Interviewer: The target is poly [ADP-ribose] polymerase from Biomphalaria, possibly a single domain of it.

Target sequence: MDLYNPQGHQNEQNLFHGTSPQPIPQINETGFNRSYCGVNGTVYGKGVYFAVNASYSEKYAVPDEQGNKYMYRVKALTGEFIETNQETKYLPKKTGSNRPYDSGGNSNRGIYVIFHDAQVYPEYLITF

Starting minibinder: LRIYRFNFDDPKFEEKLKKFEEAMKSKDDELYEKSLRELEEVYKEKLRENAKKLAEEIKVVLSSQ

Folding the sequences together gives this model.
Amino acid sequence: MDLYNPQGHQNEQNLFHGTSPQPIPQINETGFNRSYCGVNGTVYGKGVYFAVNASYSEKYAVPDEQGNKYMYRVKALTGEFIETNQETKYLPKKTGSNRPYDSGGNSNRGIYVIFHDAQVYPEYLITF
Amino acid sequence: LRIYRFNFDDPKFEEKLKKFEEAMKSKDDELYEKSLRELEEVYKEKLRENAKKLAEEIKVVLSSQ
């Protein structure tokens, strides 16, 4: 019974993903897939990284030749979360289940790592 | 500041998303895998539609500069 963990009933979160300009056409066309993972680091595992705070994601928004920066605001199916580290290649299984946790990352820094393409969909592409 | 809004307002996408969200909460592995595959299919279709619209908007912006 998940009465003490209401987050278990909220599968979606609004997150941010700052990016250099080169991957943008691929992201728009095919999403945040595994061929994209590792571009923003692997400190919490080999997935695609998203942040609760846009200011955190801005560090990854490398400007183009005109000085424009790019950030996605996404809806992510974060589900049940587990703290992860740089040795994490895939999420561990949930207790009493054959399925892995739904997302990893670092809760103190508001970082989520997502390992499946269809768990994240872009809502906005922001140019600033 | 520029903002492009992706459009996923589509009953098929919403239906598949809900089914996958329910499967995520369940212990039914077959439902999970089936619903995920179905969501992926509609998700990729919607992405292609959005990518076409976004490419058109970028072209208009560049031509106005």

Designer: All structures and binding effects discussed here are computed predictions, not measurements.

Interviewer: What does the first step, F13M in the binder's first helix, do?

Designer: It is predicted to weaken binding. F13 rests against the target's Y121, whereas methionine finds no lasting partner, so a flat ring probably suits that tyrosine better than a flexible chain.

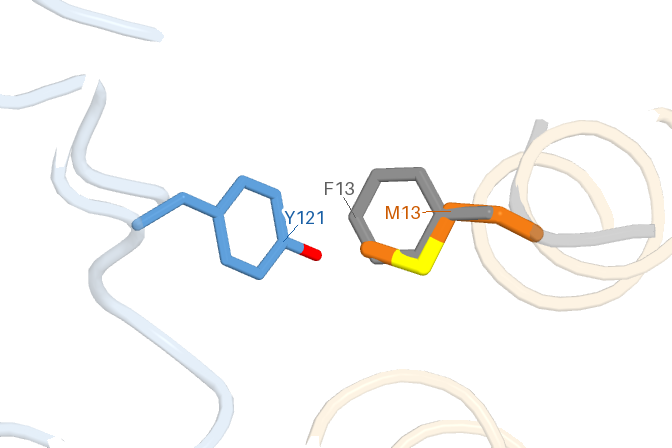
F13M beside Y121, with the old side chain gray, the new one orange and target residues blue. These views use one predicted model apiece and draw its polar contacts as dashes; the discussion ignores those that don't recur across predictions.

Interviewer: And D29Q, in the second helix?

Designer: Predicted binding is essentially unchanged, so the starting design remains the running best. Both side chains only graze the target's N98 and R99, and the charge seems to matter little here.

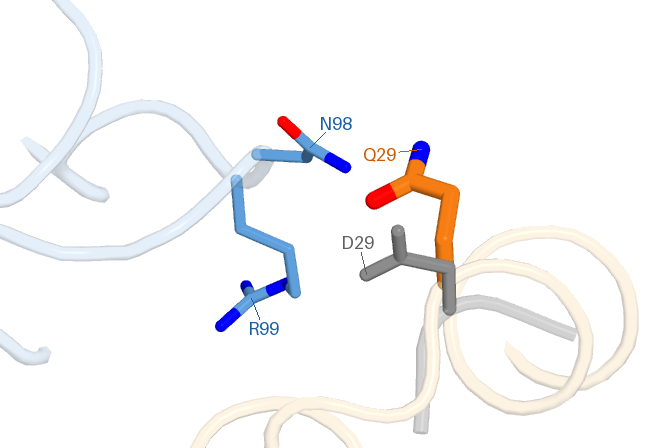
D29Q near the target's N98 and R99.

Interviewer: What about E21D/Y32H/L47K/A51K?

Designer: That is a far poorer predicted binder, with no reliable placement on the target. L47 had nestled against the target's T30 and P122, where a charged lysine may fit badly, but the other substitutions also alter contacting residues and could share the blame.

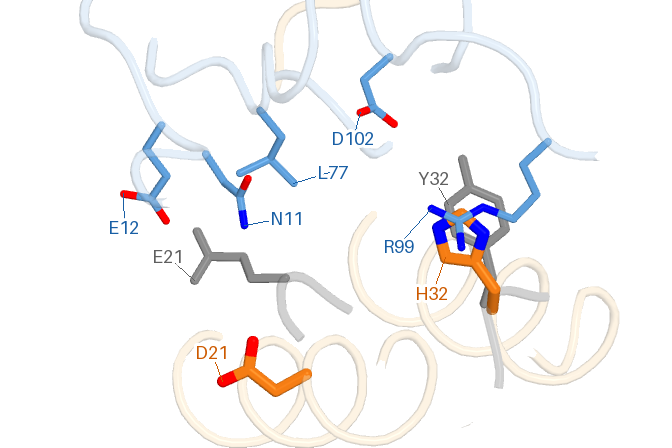
E21D and Y32H laid onto the earlier pose, near the target's N11, E12, L77 and R99.

Interviewer: How does D28E/L54P fare?

Designer: It is less likely to bind, by the model. Loop position 28 loses a faint touch on the target's R99, and position 54 loses the target's N28. Proline tends to disrupt helices, making it the likelier cause.

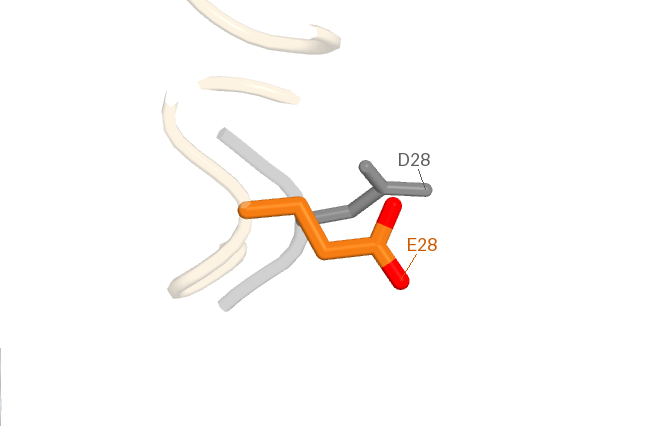
D28E, with no target residue close enough to draw.

Interviewer: What happens with F8I?

Designer: It is predicted to weaken binding sharply. F8, in the loop after the binder's strand, lies against the target's Y121 and P122; with isoleucine, the model cannot settle on a complex. A branched side chain presumably cannot replace the ring's broad face.

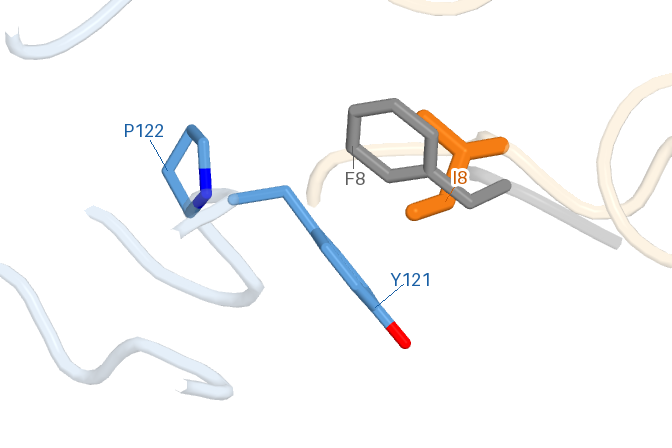
F8I beside the target's Y121 and P122.

Interviewer: And F6V/K25R/E40D/L47F?

Designer: A poorer predicted binder, and its placement is uncertain. Loop residue F6 had reached the target's N28, Y72 and P122 through Y124, a span valine is probably too small for. Shortening E40 could also cost its hydrogen bond to the target's H116, though neither effect is isolated.

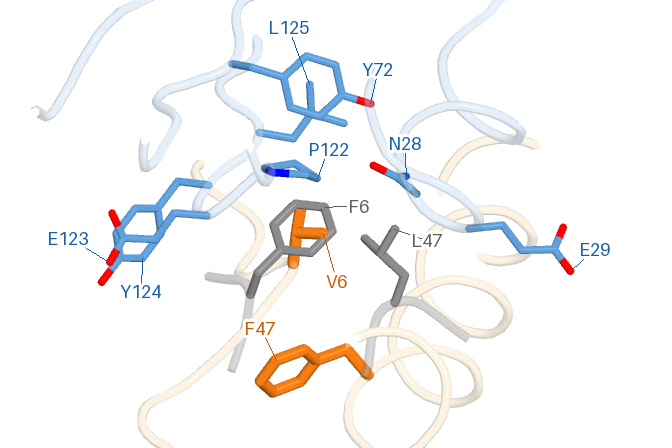
F6V and L47F among the target's N28, Y72 and P122 through L125.

Interviewer: What does I3M do in the strand?

Designer: The design is about as likely to bind, by the model, and the substitution is not kept. Methionine retains the target's Y124 and reaches its I126, while the binder's L39 loses the target's A118. Either hydrophobic side chain seems adequate.

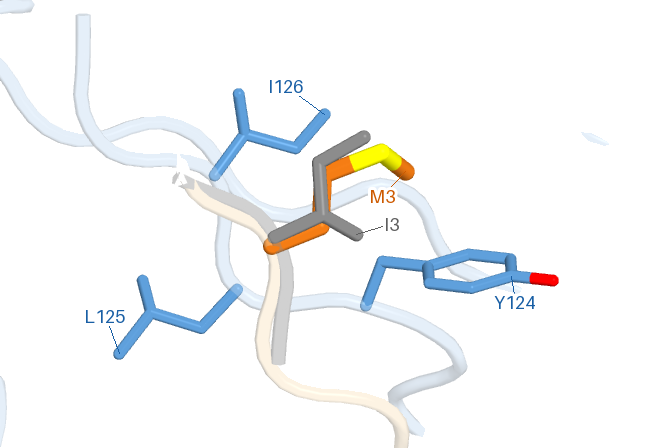
I3M beside the target's Y124 and I126.

Interviewer: Next comes E14R/K27R.

Designer: This is a far better predicted binder and becomes the running best. In the first helix, E14 had no stable contact; R14 forms a salt bridge with the target's E12 and a hydrogen bond to its Y121. In the following loop, K27 only brushed the target's R99; R27 pairs with its E80 and hydrogen-bonds to its T95 backbone, despite the positive K94 and R99 nearby. Arginines reaching acidic partners plausibly explain the gain, but their shares can't be separated.

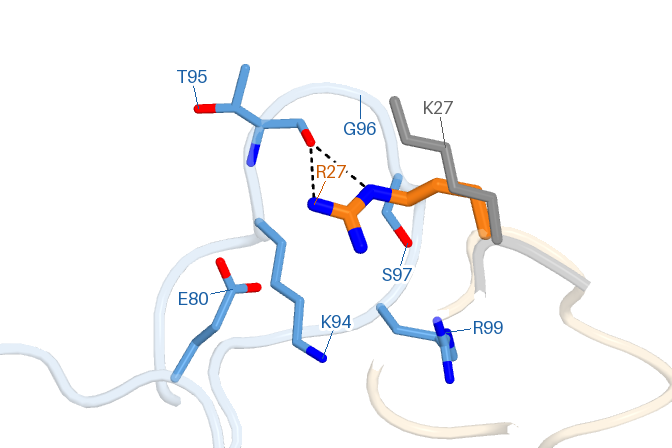
K27R among the target's E80, K94, T95 and R99.

Interviewer: With those in place, what about Y4F?

Designer: It is predicted to strengthen binding and is carried forward. Removing the hydroxyl preserves the strand's backbone hydrogen bond with the target's L125, and the binder's L1 now meets the target's F128. These contacts don't clearly explain the gain.

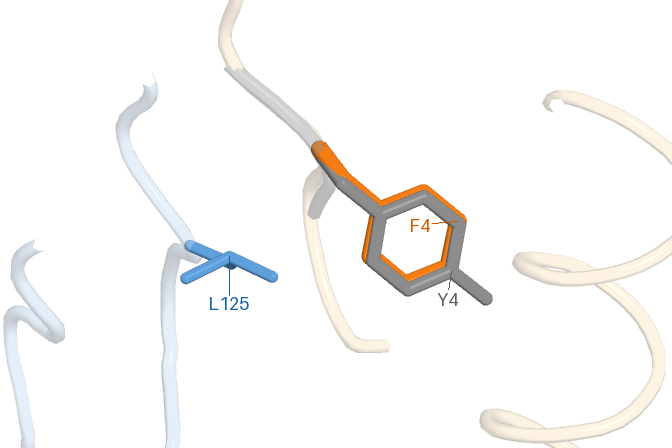
Y4F beside the target's L125.

Interviewer: And F4I/A51E?

Designer: Predicted binding holds level, so the running best stands. I4 keeps the backbone bond and adds side-chain contact with the target's L125. Position 51 moves from the target's N28 to its E29, putting like charges together. A gain and a penalty may cancel, or both may be minor.

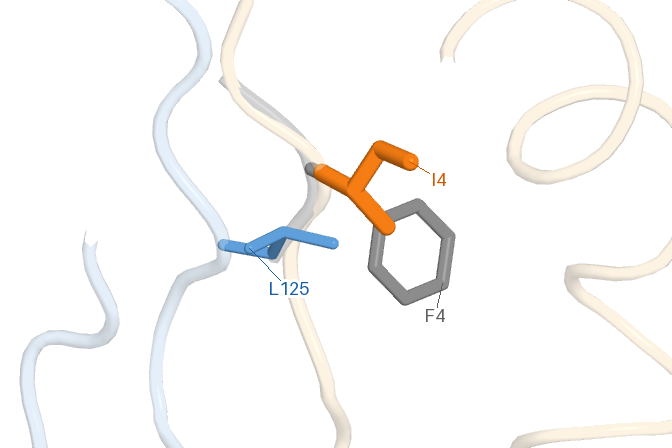
F4I beside the target's L125.

Interviewer: How about R5L/E21Y/D28E/E40Y?

Designer: The model rates it less likely to bind. Positions 5 and 21 keep their target partners, Y124 for the former and N11 and L77 for the latter. Y40 gains a hydrogen bond to the target's D117, and position 28 loses only a glancing touch. The contacts leave the decline unexplained.

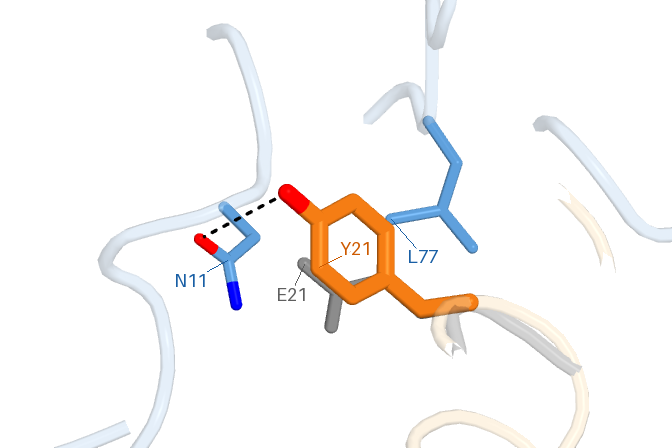
E21Y beside the target's N11 and L77.

Interviewer: What follows from R2N/M24T?

Designer: A poorer predicted binder. Position 2 keeps its backbone bond with the target's T127 but loses the side-chain contact. At the first helix's end, M24 lay against the target's L77 and D102, which threonine seems too short to reach. The binder's R27 also loses its salt bridge.

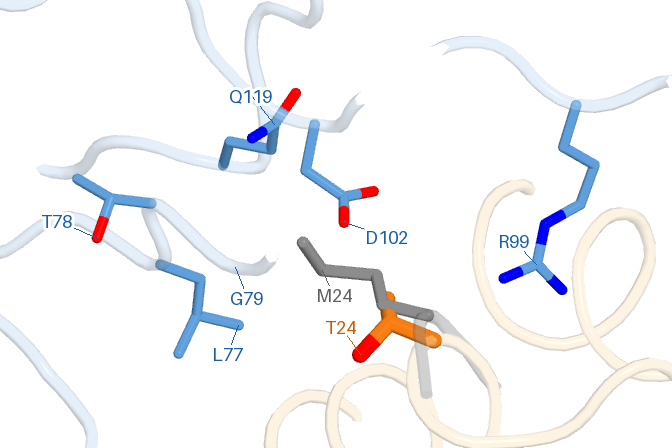
M24T near the target's L77, R99 and D102.

Interviewer: And L1K/L17E/D28A/R48K?

Designer: It is far less likely to bind, by the model, which finds no dependable arrangement. L17 had sat against the target's L77 and Y121, where burying glutamate would be costly. That is my main suspect, although L1K also alters the residue touching the target's F128.

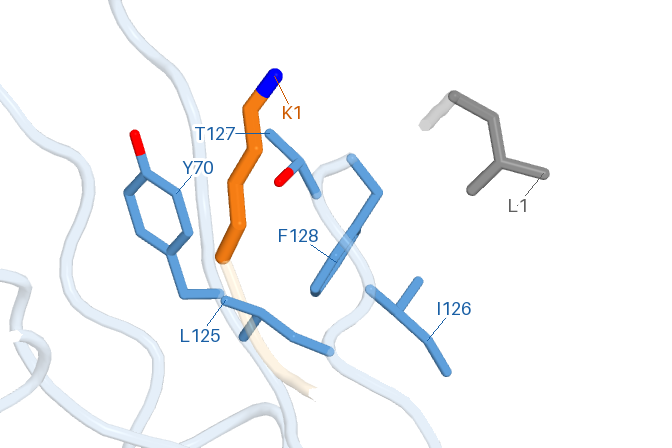
L1K laid onto the earlier pose, near the target's T127 and F128.

Interviewer: What does M24R do alone?

Designer: It is predicted to weaken binding. Arginine still reaches the target's D102, but trades nonpolar contact with its L77 for a backbone hydrogen bond, and the binder's R27 again loses the target's E80. Together with the threonine variant, this suggests position 24 needs both length and hydrophobicity.

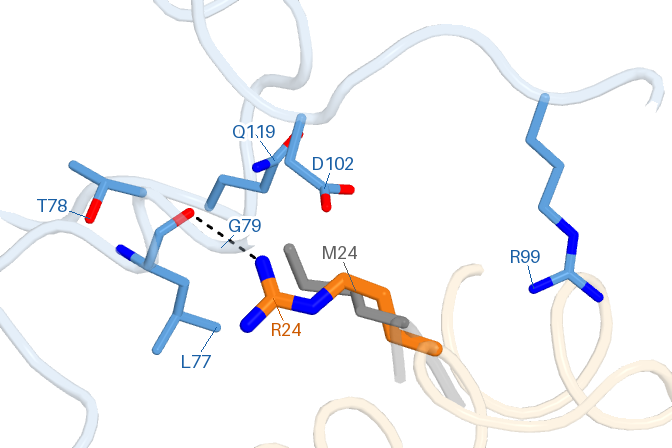
M24R near the target's L77, R99 and D102.

Interviewer: What about A51S/L54Y/A55K/S63A, along the second helix?

Designer: That is a better predicted binder, and the new running best. S51 keeps the target's N28 and hydrogen-bonds to its E29, while position 55, previously unengaged, forms a salt bridge with that same glutamate. Position 54 shifts from the target's N28 to its L125, a reasonable partner for a ring. Position 63 stays clear of the target. This step alone can't assign credit.

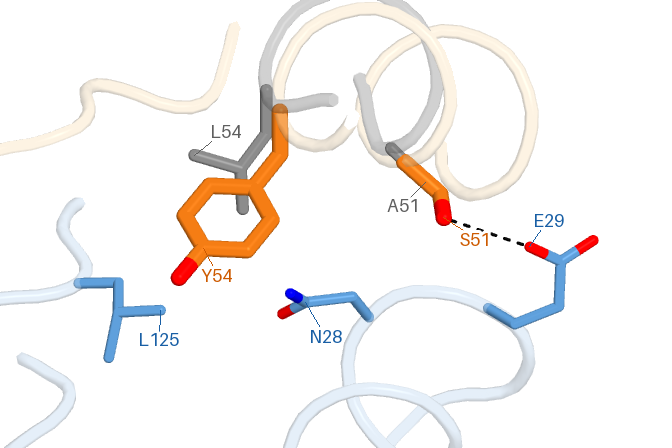
A51S and L54Y near the target's N28, E29 and L125.

Interviewer: What if S51A restores the alanine?

Designer: The predicted binding is much the same, and serine stays. Alanine touches the target's N28 and E29 without the hydrogen bond, so the preceding gain probably comes from the other substitutions.

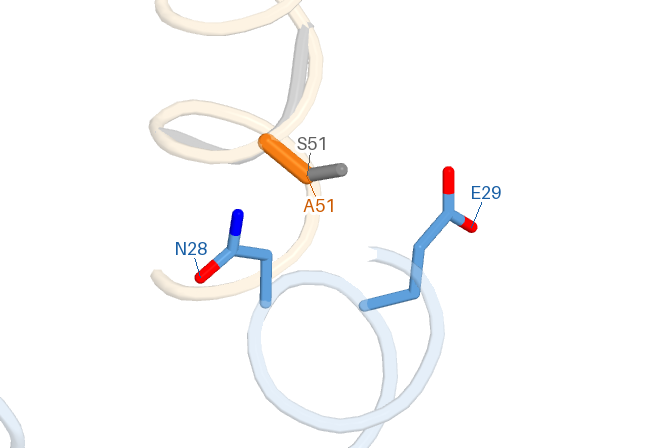
S51A beside the target's N28 and E29.

Interviewer: And R2E/F6M/F13Y/L47A?

Designer: By the model, it is less likely to bind. M6 keeps its backbone bond with the target's E123 but loses its N28, Y124 and L125, while A47 no longer reaches the target's T30 and P122. Y13 retains the target's Y121, and E2 holds the target's T127 only by the backbone. Thinner hydrophobic coverage is a plausible cause.

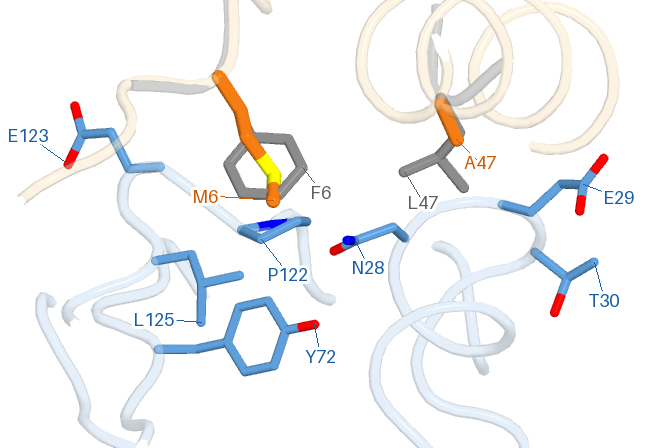
F6M and L47A near the target's N28, T30, Y72 and P122.

Interviewer: How does L1R/F8L fare?

Designer: It is a poorer predicted binder. Position 1 only skims the target either way, but L8 exchanges the target's P122 for its E123 while keeping its Y121. As with isoleucine, losing the ring probably matters.

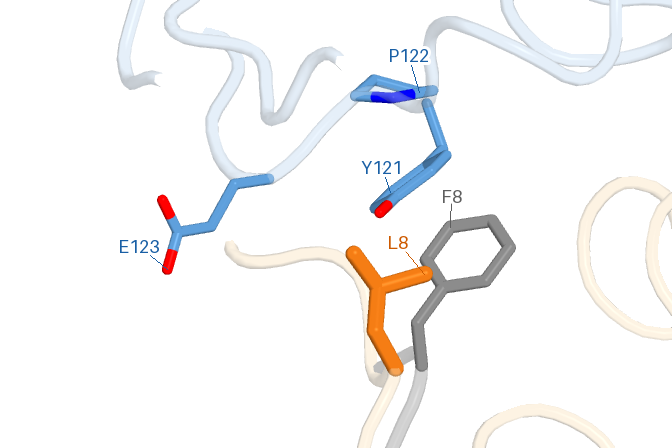
F8L beside the target's Y121, P122 and E123.

Interviewer: And Y32L/S51G?

Designer: The pair is predicted to weaken binding greatly, leaving no trustworthy complex. Y32 lay against the target's R99, and leucine lacks an aromatic face for that positive charge. Glycine may also loosen the second helix beside the target's N28 and E29. Either could be responsible.

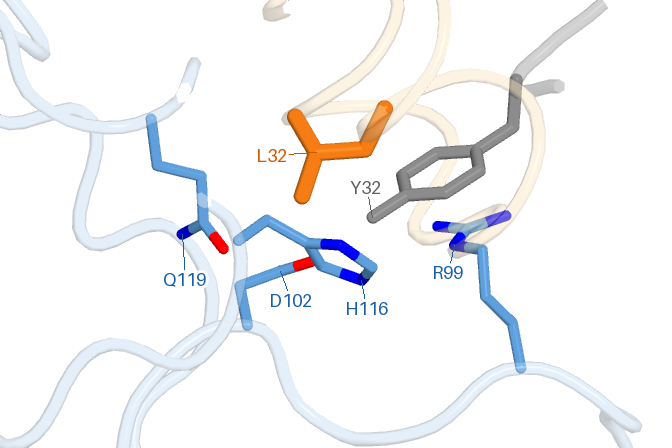
Y32L laid onto the earlier pose, near the target's R99, D102 and H116.

Interviewer: Which design is best overall?

Designer: The one carrying Y4F/E14R/K27R/A51S/L54Y/A55K/S63A, a far better predicted binder than the start, with a confidently modelled interface.

Final sequence: LRIFRFNFDDPKFREKLKKFEEAMKSRDDELYEKSLRELEEVYKEKLRENSKKYKEEIKVVLASQ

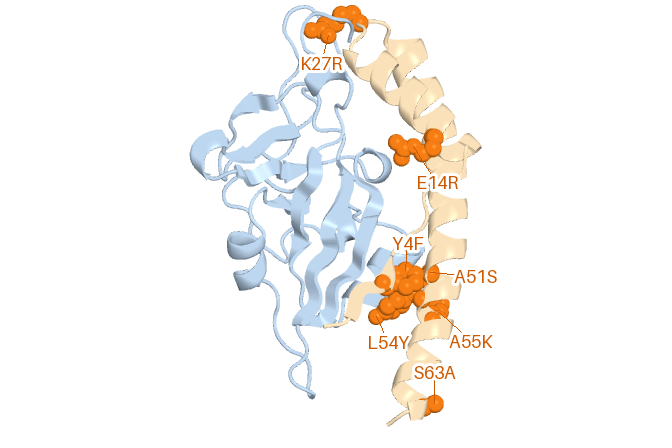
The final complex, target pale blue and binder pale orange, with side chains that differ from the start as orange spheres.

Interviewer: What does this target want from a binder?

Designer: The predictions favor backbone pairing of binder positions 2, 4 and 6 with the target's T127, L125 and E123, with phenylalanine preferred to tyrosine at 4. They favor rings at 6, 8 and 13 around the target's Y121 through Y124, and hydrophobic L17, M24 and L47 against its L77 and P122. Around that core, they favor positive side chains at 14, 27 and 55, facing the target's E12, E80 and E29, and tyrosines at 32 and 54, although the evidence for many of these comes from combined substitutions.

Binder positions 3 and 29 appear tolerant, and 51 accepts serine or alanine. The predictions argue against replacing the core rings with aliphatic side chains, putting charge into the hydrophobic contacts and, more tentatively, placing proline or glycine in the second helix.